# Minibinder variants against a Lar family protein

The target is a Lar family restriction alleviation protein from Simiduia.

Target sequence: MAASLSPCPYCHSEQLHFVHHLLTHAVCCEHCGACGPSQRDMDDAVNLWNIVAQCQLGQRSPALEQAG

Starting binder sequence: SMRVKARVKLINEDGEPLTPSKEELEWMRRVAREALPEAVRLIKKGERPPAFEKTFNGKKYRIIPFRRFDKERNEITITFFIQIIQAN

A model of the two together, with the target as the first chain:
Amino acid sequence: MAASLSPCPYCHSEQLHFVHHLLTHAVCCEHCGACGPSQRDMDDAVNLWNIVAQCQLGQRSPALEQAG
Amino acid sequence: SMRVKARVKLINEDGEPLTPSKEELEWMRRVAREALPEAVRLIKKGERPPAFEKTFNGKKYRIIPFRRFDKERNEITITFFIQIIQAN
Repeated sequence: MAASLSPCPYCHSEQLHFVHHLLTHAVCCEHCGACGPSQRDMDDAVNLWNIVAQCQLGQRSPALEQAG
Repeated sequence: SMRVKARVKLINEDGEPLTPSKEELEWMRRVAREALPEAVRLIKKGERPPAFEKTFNGKKYRIIPFRRFDKERNEITITFFIQIIQAN
């Protein structure tokens, strides 16, 4: 099982879960329904979710999103 | 009558946001436009689009589709986070 999951970048909920379909996995937020990419490797699904979540949250640096 | 919109964001190897050049942004938008129909097809089947890779101007990128539902607009937004991965 992969590292801990970052909170949802849109609603900040920590209520995250895996969605499984056939041989693939994705991390999804139970509160708002945001979903990361579907990956065959569960560790990849977690890693890609965390990358996106950290980008959106700016690691608590919201001023950086102004540049985007 | 759910609408689907695409967005693009450039990020570095560590996931930090970057500002793309004009040429890079145009390419990113083209990638999203080309990927969106398949992503929508998958979402309608209850599936989630996978990440994939593309190369542009000698650099390798990981394309990370991230879906959310926007209740106020009755829309699904798919943001394609386009991550520079080391071309080496």

Everything we say here about structures and binding comes from computed predictions, with nothing measured.

## Tryptophan in place of Pro65

We begin with binder Pro65, a strand residue resting against target Pro37. Tryptophan here is predicted to impair binding severely, so the starting design remains the incumbent, our best so far. No reliable complex emerges, perhaps because the large ring cannot fit.

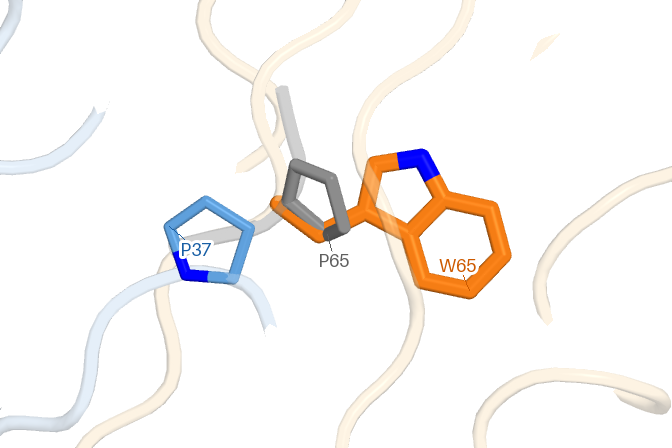
Tryptophan (orange) in place of binder Pro65 (gray), beside target Pro37 (blue). In every panel, a dashed line is a polar contact in that particular model; the text goes by what most predictions agree on, which may be fewer bonds.

## Glutamate in place of Arg68

On the same strand, binder Arg68 leans on target Tyr10. Reversing its charge is predicted to be neutral, and we keep arginine. Glutamate only grazes target Tyr10 and Ala34, while binder Arg62 picks up target Leu48. The positive charge seems dispensable.

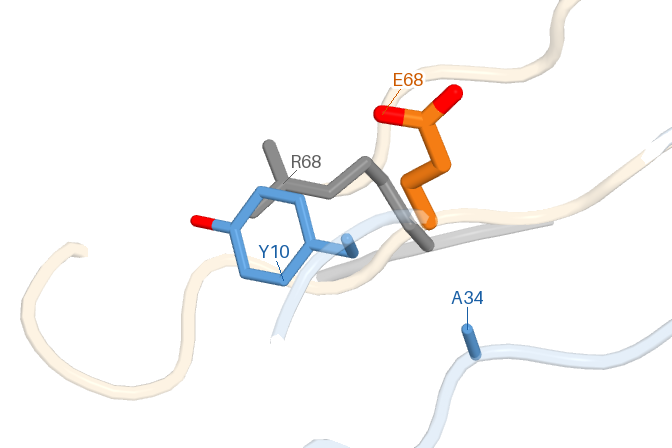
Glutamate in place of binder Arg68, with target Tyr10 and Ala34.

## Lysine in place of Glu13, methionine in place of Phe66

The binder's loop residue Glu13 has no lasting target contact, whereas its strand residue Phe66 touches target Pro9, Tyr10, Cys35, Gly36, Trp49 and Val52. The modelled interaction gets stronger, and both mutations enter the incumbent.

Lysine finds no steady partner either. Methionine retains target Tyr10, Gly36, Trp49 and Val52, and binder Arg62 gains target Leu48. A flexible hydrophobic chain may suit this patch better than a rigid ring, but we cannot separate the two mutations.

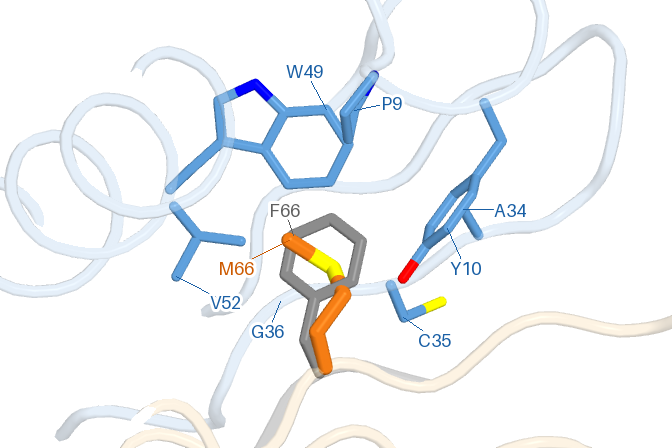
Methionine in place of binder Phe66, among target residues including Tyr10, Trp49 and Val52.

## Valine in place of Thr79

Binder Thr79, on a strand, just brushes target Tyr10. Valine comes out ahead in the prediction and is carried forward. Its own contact is equally faint, although binder Pro17 gains contact with target Cys55 and Gln59. Trading a hydroxyl for a methyl may steady the strand; the local contacts do not explain the gain.

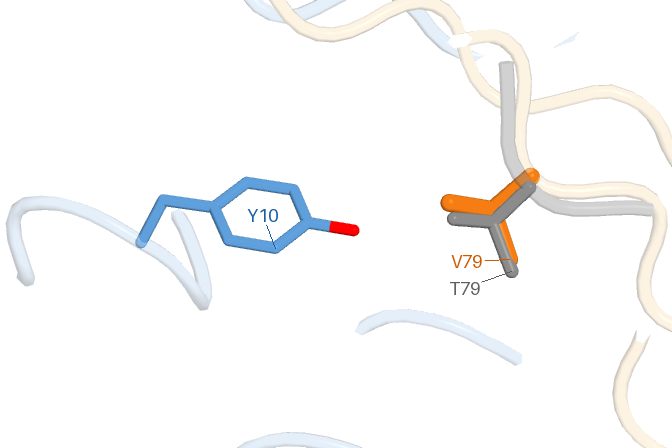
Valine in place of binder Thr79, near target Tyr10.

## Glutamate in place of Ile64

The binder's strand residue Ile64 sits against target Pro37, Leu48 and Val52. The glutamate variant is expected to be a far weaker binder, and isoleucine stays. The binder can no longer be placed with confidence, plausibly because burying a charge among nonpolar groups is costly.

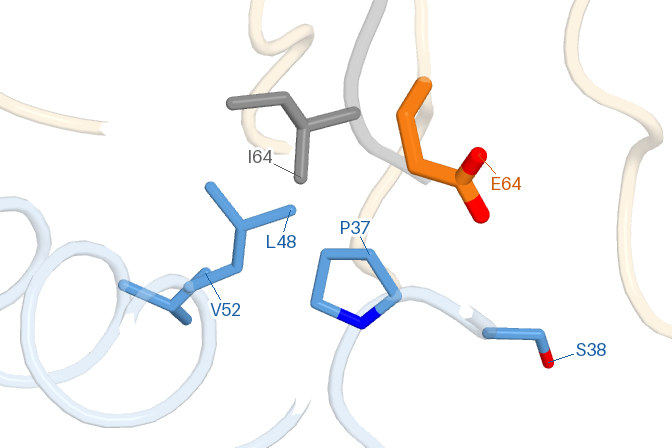
Glutamate in place of binder Ile64, with target Pro37, Ser38, Leu48 and Val52.

## Methionine in place of Arg48, tryptophan in place of Met66

From a loop, binder Arg48 reaches target Val19 and Cys35, while binder Met66 meets target Pro9, Tyr10, Trp49 and Val52. The pair is predicted to be strongly deleterious, and neither is kept.

The new methionine lies along target Ala26 and Cys35 through Ser38, with a backbone hydrogen bond to that serine. Tryptophan adds target Cys35, Gly36 and Ala53, but binder Pro17 loses target Cys55. Broader contact need not mean better fit: crowding or the missing charge could be responsible.

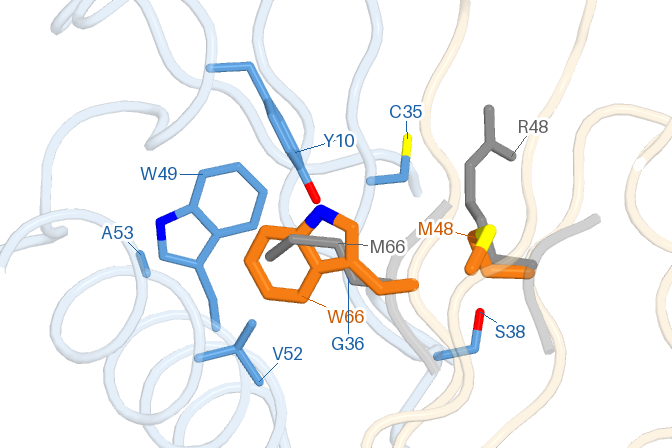
Methionine in place of binder Arg48 and tryptophan in place of binder Met66, with target residues including Tyr10, Cys35, Ser38 and Trp49.

## Leucine in place of Ile64, methionine in place of Arg68

This round changes binder Ile64, which touches target Pro37, Leu48 and Val52, and binder Arg68, which touches target Tyr10. The variant falls far behind the incumbent in the prediction and yields no dependable arrangement. Since position 68 tolerates glutamate, leucine's different branching is the likelier cause, though it is not tested alone.

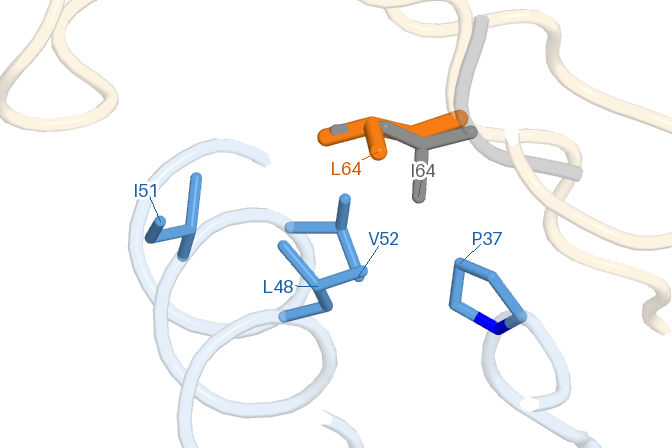
Leucine in place of binder Ile64, facing target Pro37, Leu48, Ile51 and Val52.

## Methionine in place of Ile64

Now binder Ile64 alone changes, over the same patch of target Pro37, Leu48 and Val52. The modelled interaction gets much weaker, so the incumbent stands.

Methionine touches target Leu48, Ile51 and Val52 but leaves Pro37. Binder Ala51 loses its hydrogen bond to target Gln39, while binder Glu47 and Arg48 gain bonds to target His21 and Ser38, respectively. The site apparently needs isoleucine's shape as well as its hydrophobicity.

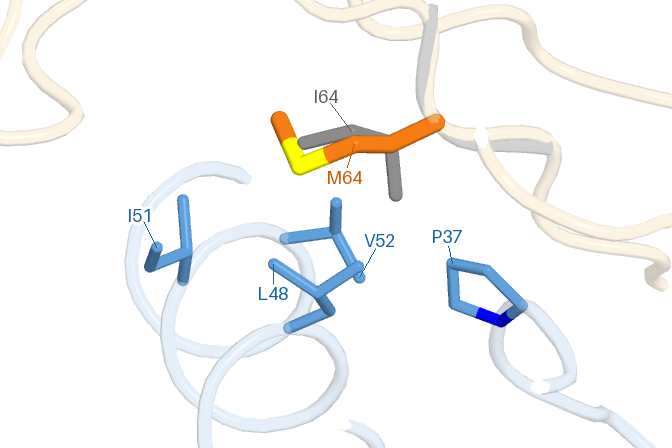
Methionine in place of binder Ile64, with target Pro37, Leu48, Ile51 and Val52.

## Leucine in place of Ala51

Binder Ala51, in a loop, hydrogen bonds through its backbone to target Gln39. Leucine is predicted to impair binding greatly and is dropped. We get no trustworthy complex; a larger side chain may keep this backbone from approaching the target.

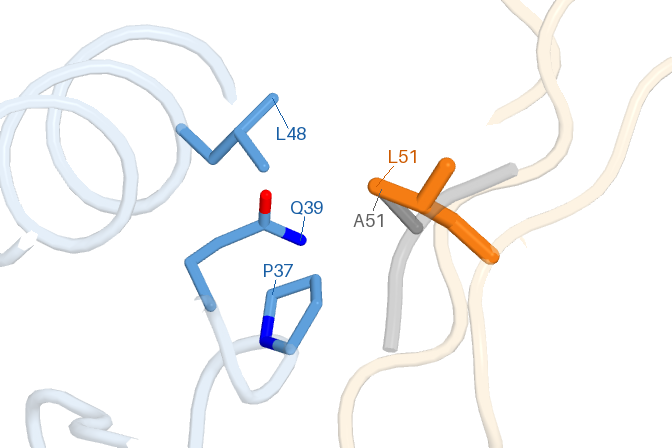
Leucine in place of binder Ala51, near target Pro37, Gln39 and Leu48.

## Threonine in place of Ile11

On the binder's first strand, Ile11 makes only glancing contact with target Ile51 and Cys55. Threonine is predicted to improve binding and joins the incumbent.

It settles against target Cys55, whose backbone now hydrogen bonds with that of binder Gly15, and binder Pro17 reaches target Gly58. The smaller side chain probably lets the neighbouring loop close onto the end of the target helix.

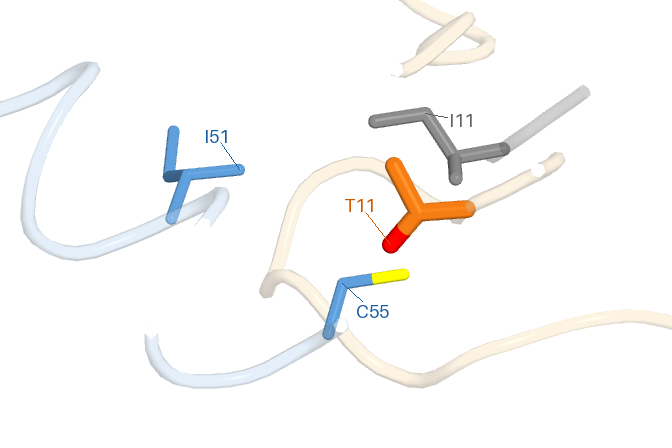
Threonine in place of binder Ile11, beside target Ile51 and Cys55.

## Leucine in place of Ala51, alanine in place of Phe81

Binder Ala51 bonds to target Gln39, and the binder's strand residue Phe81 covers target Val52, Cys55 and Gln56. Together the mutations are predicted to be highly deleterious, and we keep neither. No convincing binding mode appears. The leucine does that by itself, so we learn little about removing the aromatic ring.

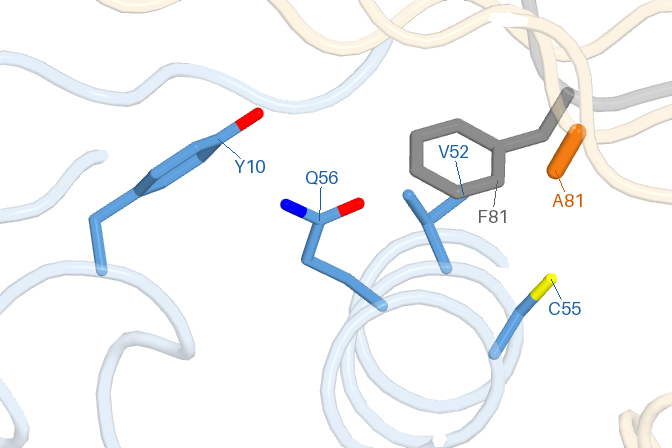
Alanine in place of binder Phe81, with target Tyr10, Val52, Cys55 and Gln56.

## Glycine in place of Thr11

Binder Thr11 rests on target Cys55. With glycine, the design is expected to be a weaker binder, so threonine stays.

Glycine only skims target Cys55 and Gln59, and the binder shifts. Its Ala51 and Met66 gain target Pro37 and Gly36, respectively, but its Gly15 loses the hydrogen bond and its Pro17 leaves target Gly58. A modest side chain may support the loop where glycine offers too little and isoleucine too much.

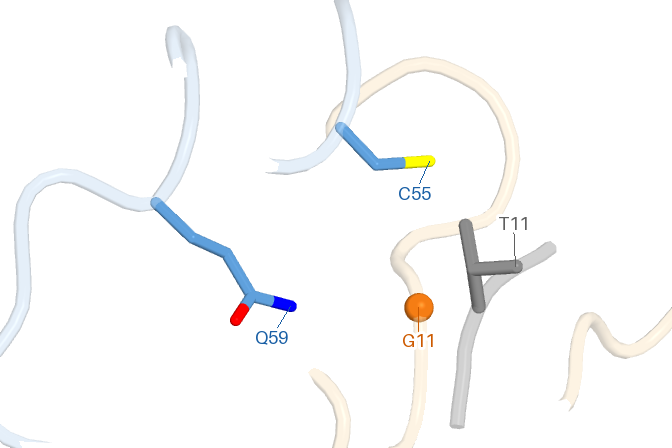
Glycine in place of binder Thr11, near target Cys55 and Gln59.

## Isoleucine in place of Pro17

In that loop, binder Pro17 contacts target Cys55 and Gly58. Isoleucine makes the modelled interaction far weaker and is set aside. It holds only target Cys55, which binder Thr11 and Gly15 both release, although binder Met66 gains target Gly36. Proline's constrained backbone probably keeps the loop in shape.

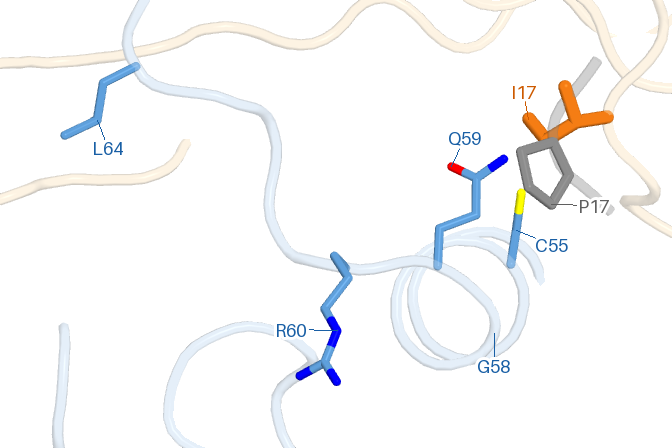
Isoleucine in place of binder Pro17, with target residues including Cys55, Gly58 and Gln59.

## Leucine in place of Gly15

Binder Gly15 supplies the loop's backbone hydrogen bond to target Cys55. In the prediction, leucine comes out far behind, leaving the incumbent unchanged. The binder's placement becomes uncertain. This turn may need backbone angles that favor glycine, or may lack room for a side chain.

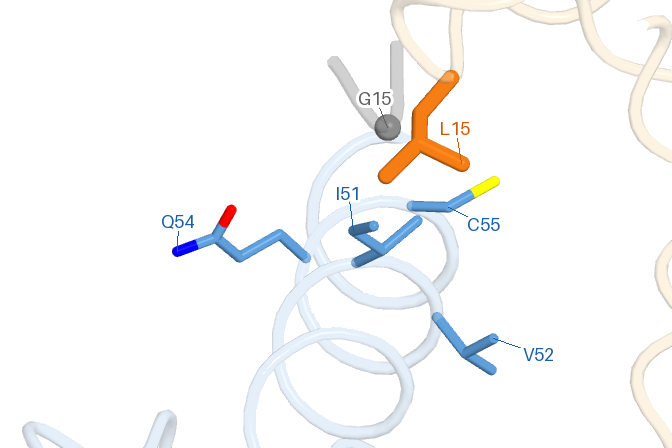
Leucine in place of binder Gly15, beside target Ile51, Val52, Gln54 and Cys55.

## Glutamate in place of both Gly15 and Leu25

Binder Gly15 bonds to target Cys55, while Leu25, in the binder's helix, has no persistent target contact. This pair is predicted to impair binding sharply and is not retained. No reliable complex is found. Losing glycine could suffice, as the previous round suggests, though the helix mutation might also disturb the fold.

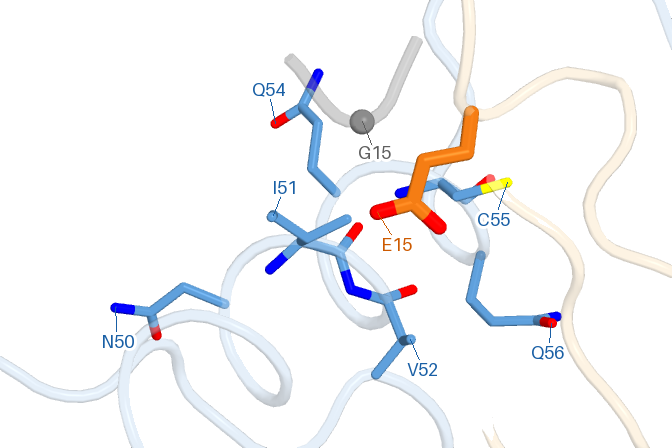
Glutamate in place of binder Gly15, overlaid on the incumbent's pose, with target Asn50, Ile51, Val52, Gln54, Cys55 and Gln56.

## Arginine in place of Glu47, glutamine in place of Met66

The binder's loop residue Glu47 lies against target His21, and its Met66 against target Tyr10, Cys35, Trp49 and Val52. We expect a much weaker binder from this pair, so the incumbent holds. The model gives no credible docking. A polar amide may suit the hydrophobic patch poorly, but the charge reversal could matter too.

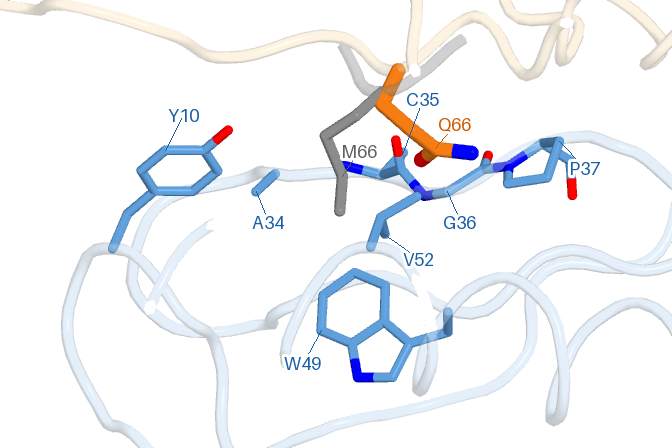
Glutamine in place of binder Met66, overlaid on the incumbent's pose, with target residues including Tyr10, Cys35, Trp49 and Val52.

## Methionine in place of both Ala51 and Arg67

Binder Ala51 bonds to target Gln39. The binder's strand residue Arg67 touches target Cys35, pairs backbones with it, and hydrogen bonds to the backbone of target Gly33. The modelled interaction gets far weaker, and both mutations are discarded.

The Cys35 contacts survive, but the bonds to target Gly33 and Gln39 disappear, and binder Met51 meets target Leu48. The binder shifts, engaging target Leu64 through Gln66 while losing its Gly15 bond and contacts with target Gln56 and Gly58. Bulk at position 51 is again a suspect, though either mutation could contribute.

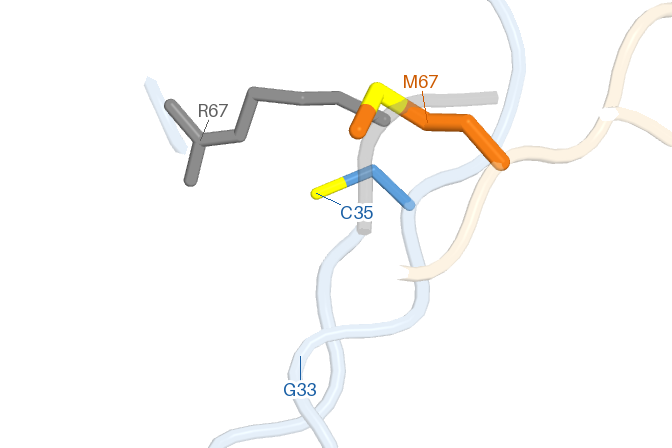
Methionine in place of binder Arg67, with target Gly33 and Cys35.

## Alanine in place of Asp14

Binder Asp14, in a loop, scarcely reaches target Gln54. Alanine is predicted to be neutral, and the incumbent keeps aspartate. The contact stays marginal, while binder Arg48 gains target Ala26. This side chain appears to contribute little.

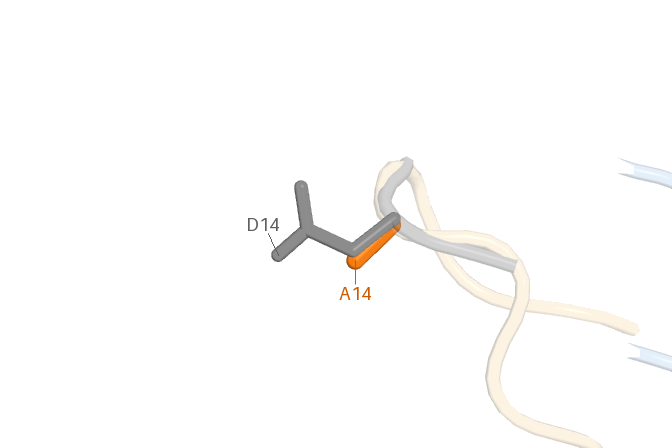
Alanine in place of binder Asp14, with no target residue near enough to draw.

## The resulting design and what the predictions favor

The best design overall carries threonine in place of Ile11, lysine in place of Glu13, methionine in place of Phe66 and valine in place of Thr79. It is expected to be a far stronger binder than the start, and its interface is modelled with confidence.

Final binder sequence: SMRVKARVKLTNKDGEPLTPSKEELEWMRRVAREALPEAVRLIKKGERPPAFEKTFNGKKYRIIPMRRFDKERNEITIVFFIQIIQAN

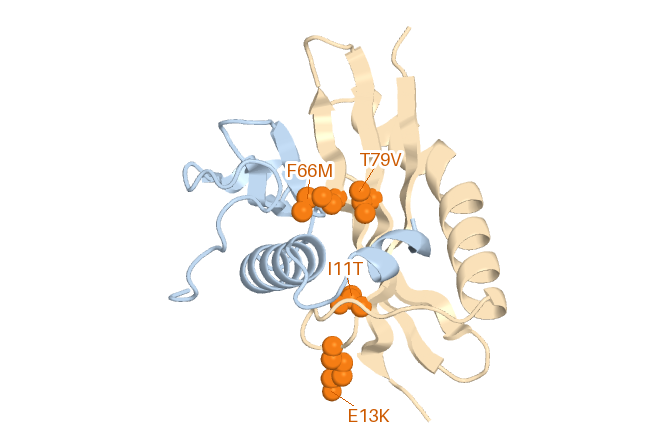
The whole final complex, with the target pale blue, the binder pale orange and side chains that differ from the start as orange spheres.

At the centre, the predictions favor hydrophobic side chains of the right shape. Binder position 64 prefers isoleucine against target Pro37, Leu48 and Val52. Position 66 fares best with methionine against target Tyr10, Cys35, Trp49 and Val52, though that evidence comes from paired mutations. Binder Pro65 and Phe81 extend this surface, with valine favored at nearby position 79.

Around that centre, the favored design makes backbone hydrogen bonds from binder Gly15, Pro49, Ala51 and Arg67 to target Cys55, Ser38, Gln39 and Cys35, respectively. Small or constrained residues appear to support this close approach: on the binder, threonine at 11, glycine at 15, proline at 17 and alanine at 51.

Binder positions 14 and 68 each tolerate the one substitution tested alone. The predictions argue against charge or altered shape at binder position 64, added bulk at 15, 51 or 65, and loosening the loop that meets target Cys55.